Engineer: The target is a GreA/GreB transcription elongation factor N-terminal domain-containing protein from the Patescibacteria group: MENEKLKNLEKELDLYRKKLTQMQKDWSASRGGSRYGDEYLEMQIKVYQDMIISVKKEIFELRRKK

The starting nanobody, numbered sequentially, is: EVQLVESGGGLVQPGGSLRLSCAASGFTISDNFMSWVRQAPGKGLEWIGRIADDGYTLYNPSLESLVTISRDNSKNTLYLQMNSLRAEDTATYYCARLFDGSGGGSLSSAGLVWGQGTTVTVSS

A model of the two together, with the target as the first chain:
Amino acid sequence: MENEKLKNLEKELDLYRKKLTQMQKDWSASRGGSRYGDEYLEMQIKVYQDMIISVKKEIFELRRKK
Amino acid sequence: EVQLVESGGGLVQPGGSLRLSCAASGFTISDNFMSWVRQAPGKGLEWIGRIADDGYTLYNPSLESLVTISRDNSKNTLYLQMNSLRAEDTATYYCARLFDGSGGGSLSSAGLVWGQGTTVTVSS
């Protein structure tokens, strides 16, 4: 049960990291013509950064209990 | 057509409680990872938490004791319950779909849905 939860959180963390990396890449390659690019990407980047911190904390806590 | 509409904001006294709603259309919220975020006046965005498609919730550690995310699948509606509200909880609150049921939908420009937000003011 906890091992399955840990495994699922690790998969979720990997997903968030991949998406954050892609968004940061898009941000650095931002085109001047984008109508919502900079603000929209900034909002997404911020959310994913916060989620990564929280997921990492949960993984750390679950691993400590093993 | 995919849409999120937040509601339930307003003026509330310190120490009070408030439940925000987020009505979803065009997709099924229980097939998705859904999230709440907020932005206080003059501040950056703060992630509040998310509910996974299987119902497992995860919260920002700084808010974990104050908030509860839930959903009513029959109404396709996401909720944020907030308790023991303080002045620093004054903000515009948004719900968002993080990614579709495939777990890998695009987040760069096409897949994310935001609502327009609902404003909570905590003042005596």

Analyst: All structures and outcomes here are model predictions, untested by experiment.

Engineer: The first trial changes binder phenylalanine 33 to isoleucine in CDR1 and serine 108 to threonine in CDR3. What happens?

Analyst: Phe33 rests against target Glu12, and Ser108 grazes target Asp26. Predicted binding is essentially unchanged, so the starting design remains the reference. Ile33 still meets Glu12, suggesting that a ring is unnecessary there, while Thr108 makes no lasting contact.

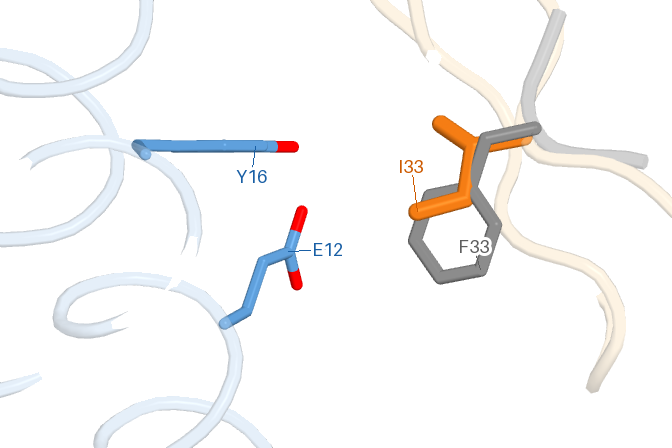
Phenylalanine 33 to isoleucine near target Glu12 and Tyr16, with the old side chain gray, the new orange and target residues blue. These views use one predicted model apiece and draw its polar contacts as dashes; the discussion ignores those that don't recur across predictions.

Engineer: What about glycine 104 to aspartate, serine 108 to asparagine and serine 109 to tyrosine in CDR3?

Analyst: The originals only brush the target, at Leu15, Asp26 and Tyr40/Gln44 respectively. This design outperforms the reference in silico and replaces it. Tyr109 hydrogen-bonds to target Asp26 and lies against Leu41, while the other two hardly engage. Tyrosine's reach may explain the gain, though it isn't isolated.

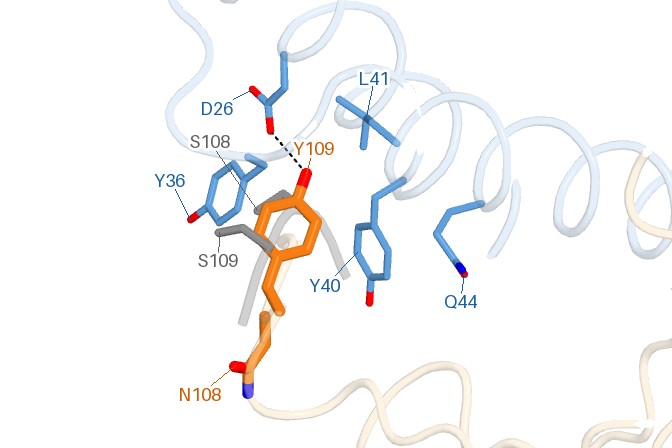
Serine 109 to tyrosine and serine 108 to asparagine, with target Asp26, Tyr40 and Leu41.

Engineer: And leucine 58 to phenylalanine and tyrosine 59 to phenylalanine in CDR2, plus leucine 98 to valine in CDR3?

Analyst: Leu58 touches target Ser54, Val55 and Glu58, and Leu98 touches Tyr48 and Met51. Tyr59 and Leu98 make backbone hydrogen bonds with target Ser54 and Tyr48 respectively. Binding is predicted to weaken greatly. No reliable pose emerges, leaving the cause unclear.

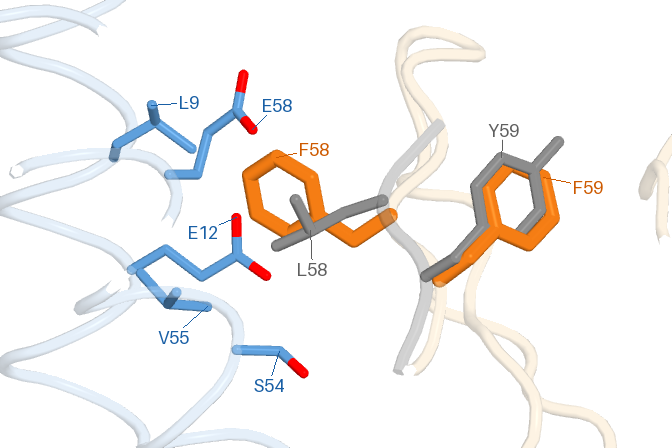
Leucine 58 and tyrosine 59 each to phenylalanine, with target Ser54, Val55 and Glu58.

Engineer: How about arginine 50 to lysine in CDR2, with phenylalanine 99 to aspartate and glycine 103 to serine in CDR3?

Analyst: Arg50 forms a salt bridge with target Glu12. Phe99 covers target Leu15, Tyr16 and Lys19, and Gly103 skims Leu15. The variant underperforms in silico. Lys50 keeps the bridge and hydrogen-bonds to Tyr16, Ser103 stays peripheral, and Asp99 disengages. Losing the ring probably outweighs the loop's new contacts with Lys19.

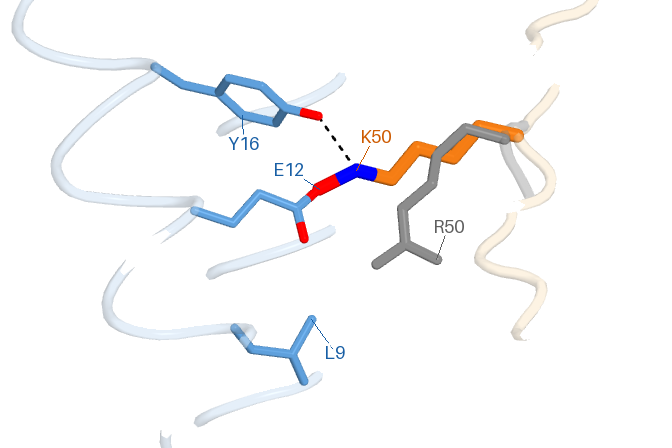
Arginine 50 to lysine, with target Glu12 and Tyr16.

Engineer: What do leucine 107 to glycine and leucine 112 to tryptophan do in CDR3?

Analyst: Leu107 contacts target Gln22 and Met23, and Leu112 contacts target Tyr40. The pair is predicted to strengthen binding and joins the reference. Trp112 settles against target Gln44 and Val47. Gly107 makes little contact, but binder Asn108 gains a backbone hydrogen bond with target Lys19, and Tyr109 reaches Gln22. The broad indole, a more flexible loop, or both could help.

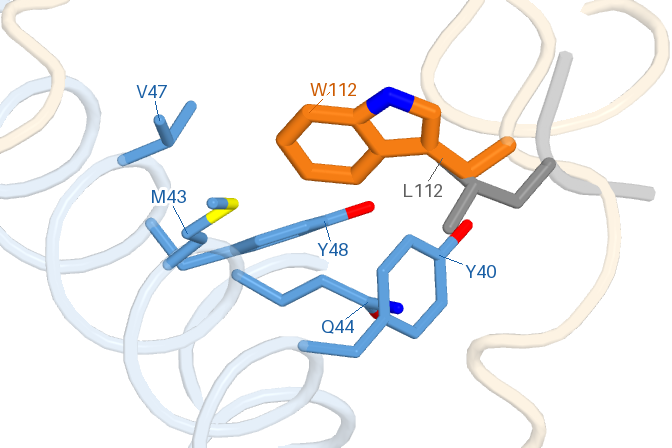
Leucine 112 to tryptophan, with target Tyr40, Gln44 and Val47.

Engineer: And glycine 103 to asparagine alone?

Analyst: Gly103 scarcely reaches target Leu15. The replacement outperforms in silico, giving a new reference. Asn103 rests on Leu15, and binder Tyr109 picks up target Lys19. A modest side chain probably fills a gap and steadies the loop.

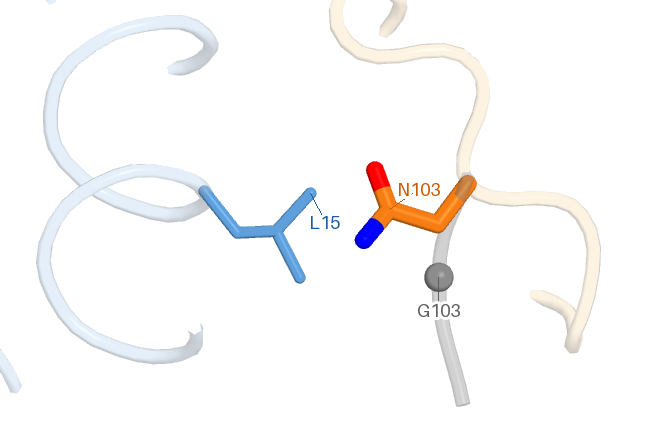
Glycine 103 to asparagine, with target Leu15.

Engineer: What follows from phenylalanine 99 to glycine?

Analyst: Phe99 sits against target Leu15, Tyr16 and Lys19. Predicted binding weakens sharply. Gly99 holds no contact, and binder Leu98 and Asn108 lose their backbone hydrogen bonds to the target. The ring appears both to bury nonpolar surface and to position CDR3.

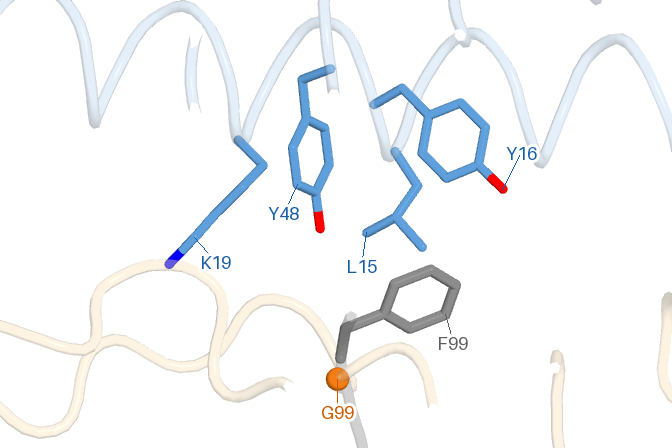
Phenylalanine 99 to glycine, with target Leu15, Tyr16 and Lys19.

Engineer: Consider asparagine 103 to aspartate, glycine 105 to serine and tyrosine 109 to proline.

Analyst: Asn103 meets target Leu15, and Gly105 grazes Lys18. Tyr109 spans target Lys19, Gln22, Met23, Asp26 and Leu41. This set underperforms in silico. Pro109 touches only target Tyr40, the other two make glancing contacts, and binder Asn108 loses its hydrogen bond. Removing tyrosine's wide footprint is a plausible cause.

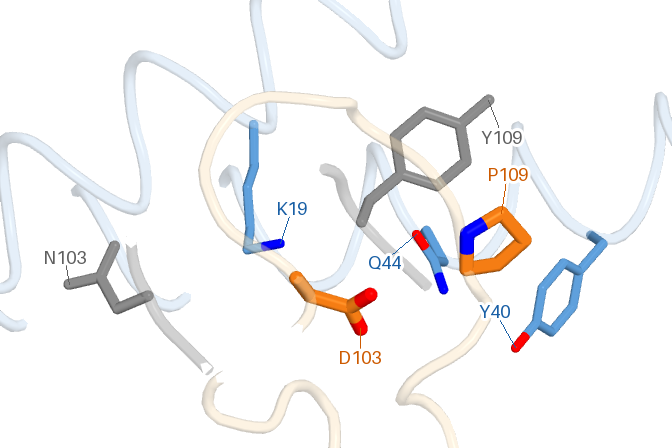
Tyrosine 109 to proline and asparagine 103 to aspartate near target Lys19 and Tyr40, with the old binder overlaid on the new pose.

Engineer: What about arginine 50 to lysine with leucine 98 to arginine?

Analyst: Arg50 pairs with target Glu12, while Leu98 engages target Tyr48 and Met51. The design underperforms badly in silico and has no dependable pose. Lysine preserves the salt bridge in the earlier trial, so I suspect the new charge beside nonpolar Met51.

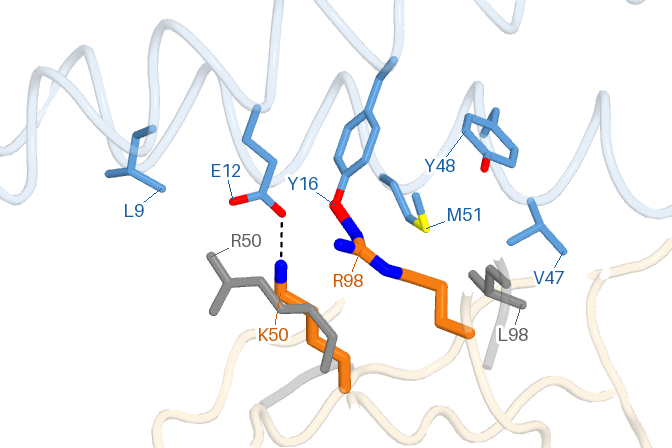
Leucine 98 to arginine and arginine 50 to lysine, with target Glu12, Tyr48 and Met51.

Engineer: And glycine 107 to aspartate with tyrosine 109 to phenylalanine?

Analyst: Gly107 brushes target Lys18, Lys19 and Gln22, and Tyr109's contacts include its hydrogen bond to target Asp26. Binding is predicted to weaken. Phe109 moves to target Tyr40, Leu41 and Gln44, Asp107 merely skims Lys19, and binder Asn108 loses its hydrogen bond. The hydroxyl may hold the ring in place, although Asp107 could also disturb the loop.

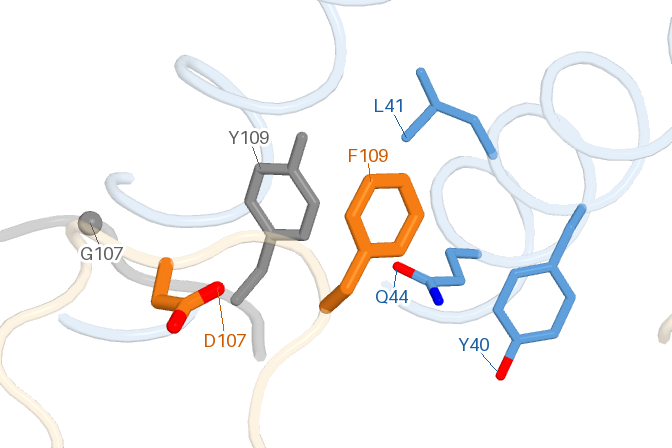
Tyrosine 109 to phenylalanine and glycine 107 to aspartate near target Tyr40, Leu41 and Gln44, with the old binder overlaid on the new pose.

Engineer: How does leucine 58 to threonine fare?

Analyst: Leu58 lies along a target helix at Ser54, Val55 and Glu58. Threonine underperforms by a wide margin in silico. It retains only Ser54, and is probably too short and polar to cover Val55.

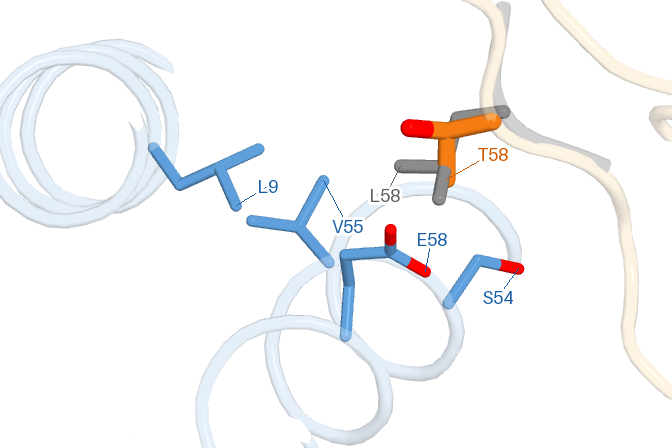
Leucine 58 to threonine, with target Ser54, Val55 and Glu58.

Engineer: What about aspartate 54 to serine in CDR2, with asparagine 103 to leucine?

Analyst: Binder Asp54 grazes target Asn8, and Asn103 sits on target Leu15. Together the replacements are predicted to weaken binding. The serine disengages, and Leu103 leaves Leu15 for target Asn8, Lys11 and Glu12. Placement may matter more than hydrophobicity here.

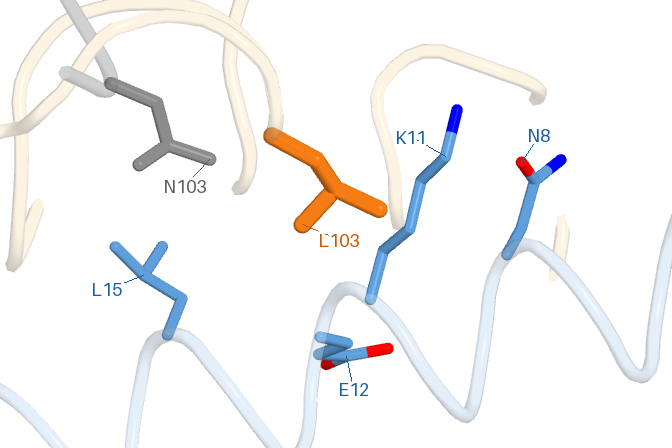
Asparagine 103 to leucine near target Asn8, Lys11, Glu12 and Leu15, with the old binder overlaid on the new pose.

Engineer: And tyrosine 56 to serine in CDR2, with asparagine 103 to serine?

Analyst: Tyr56 leans on target Lys5 and Leu9 and hydrogen-bonds to Glu58, while Asn103 contacts target Leu15. The pair underperforms in silico. Neither serine keeps a stable contact, presumably for lack of reach.

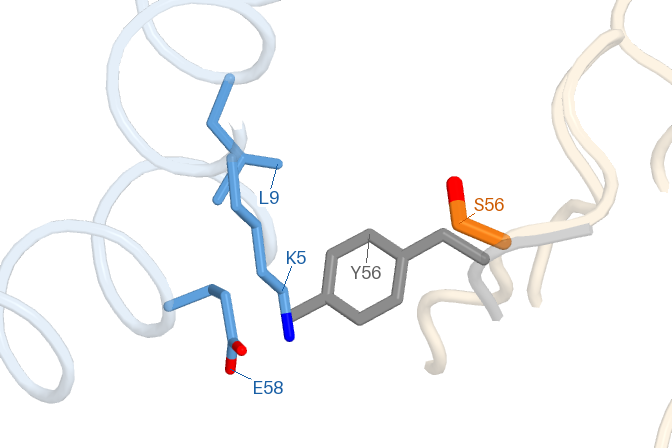
Tyrosine 56 to serine, with target Lys5, Leu9 and Glu58.

Engineer: What comes of glycine 105 to aspartate and asparagine 108 to proline?

Analyst: Gly105 skims target Lys18, and Asn108 has its backbone hydrogen bond with target Lys19. Predicted binding weakens. Asp105 finds no partner, Pro108 trades that bond for contact with target Gln22, and binder Tyr109 loses Lys19 and Gln22. Proline's constrained backbone may reshape the loop.

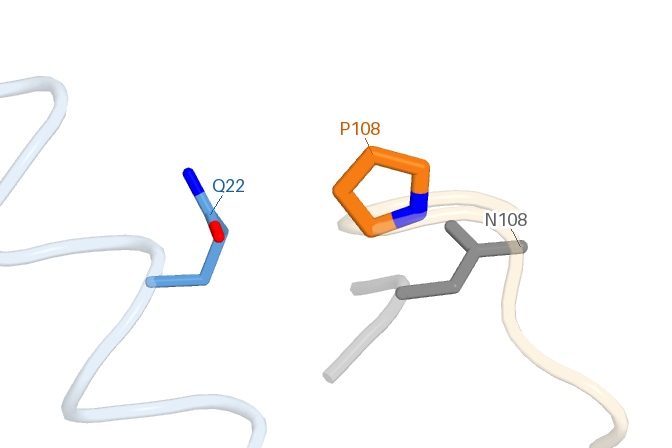
Asparagine 108 to proline, with target Gln22.

Engineer: And tryptophan 112 to aspartate?

Analyst: Trp112 covers target Gln44 and Val47. This replacement is predicted to weaken binding severely. Asp112 holds neither contact, suggesting that a small, charged group suits this partly nonpolar patch poorly.

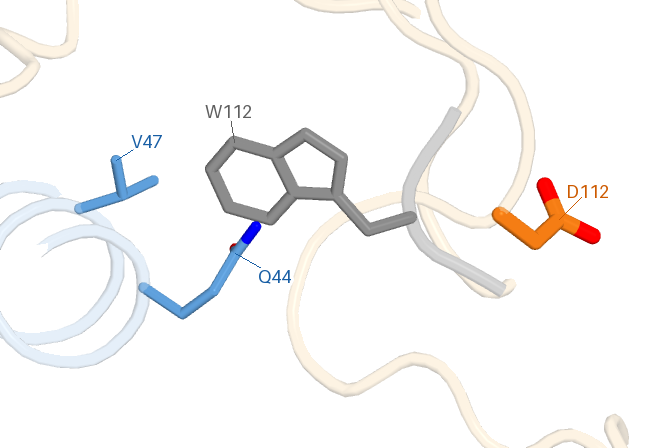
Tryptophan 112 to aspartate, with target Gln44 and Val47.

Engineer: How about tyrosine 56 to lysine, tyrosine 109 to phenylalanine and tryptophan 112 to arginine?

Analyst: Besides their ring contacts, the tyrosines hydrogen-bond to target Glu58 and Asp26 respectively, and Trp112 meets target Gln44 and Val47. The variant greatly underperforms in silico. The pose shifts: Lys56 disengages, Phe109 keeps only target Lys19 and Met23, and Arg112 moves to target Tyr40. Binder Leu45 and Tyr59 also lose backbone hydrogen bonds. Altering several anchors probably unseats the binder, but their effects can't be separated.

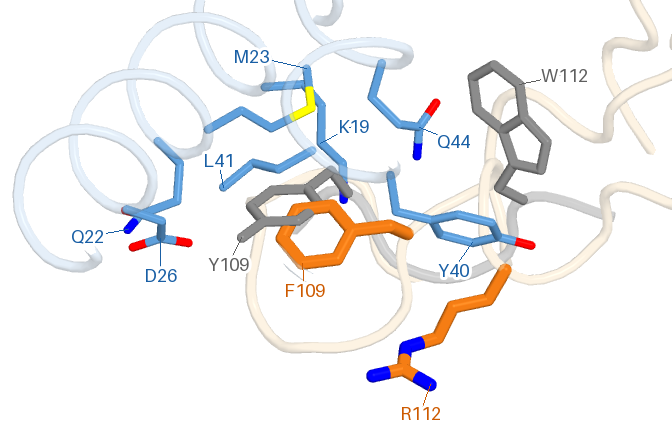
Tyrosine 109 to phenylalanine and tryptophan 112 to arginine, with target Lys19, Met23, Asp26 and Tyr40.

Engineer: Which design is best overall?

Analyst: The reference carrying Asn103, Asp104, Gly107, Asn108, Tyr109 and Trp112, which far outperforms the start in silico and has a confidently predicted interface: EVQLVESGGGLVQPGGSLRLSCAASGFTISDNFMSWVRQAPGKGLEWIGRIADDGYTLYNPSLESLVTISRDNSKNTLYLQMNSLRAEDTATYYCARLFDGSNDGSGNYAGWVWGQGTTVTVSS

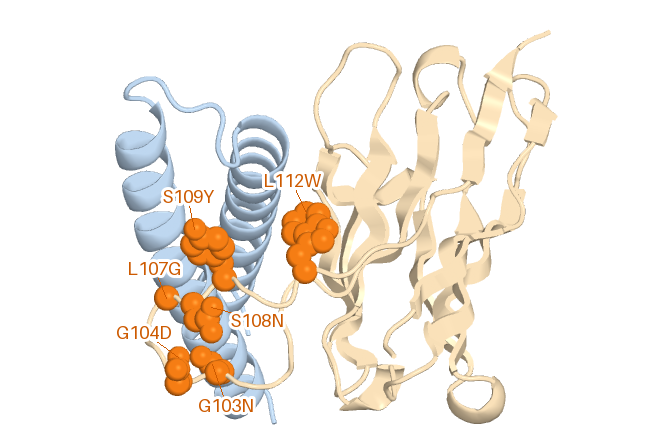
The final complex, with the target pale blue, the binder pale orange and changed side chains as orange spheres.

Engineer: What does this target want from a binder?

Analyst: The predictions favor aromatic and nonpolar side chains against its helices. Single replacements give the clearest support to Phe99 on target Leu15, Tyr16 and Lys19, Leu58 on target Val55, Trp112 on target Gln44 and Val47, and the smaller, polar Asn103 on Leu15. Combined replacements suggest keeping tyrosines at 56 and 109 to reach target Glu58 and Asp26, and leucine at 98 beside target Met51.

The modelled interface also uses a positive charge at 50 opposite target Glu12, and the unvaried framework residues Val37, Leu45 and Trp47 around target Val47. The predictions argue against shrinking or charging the nonpolar anchors and, more tentatively, against proline at 108 or 109.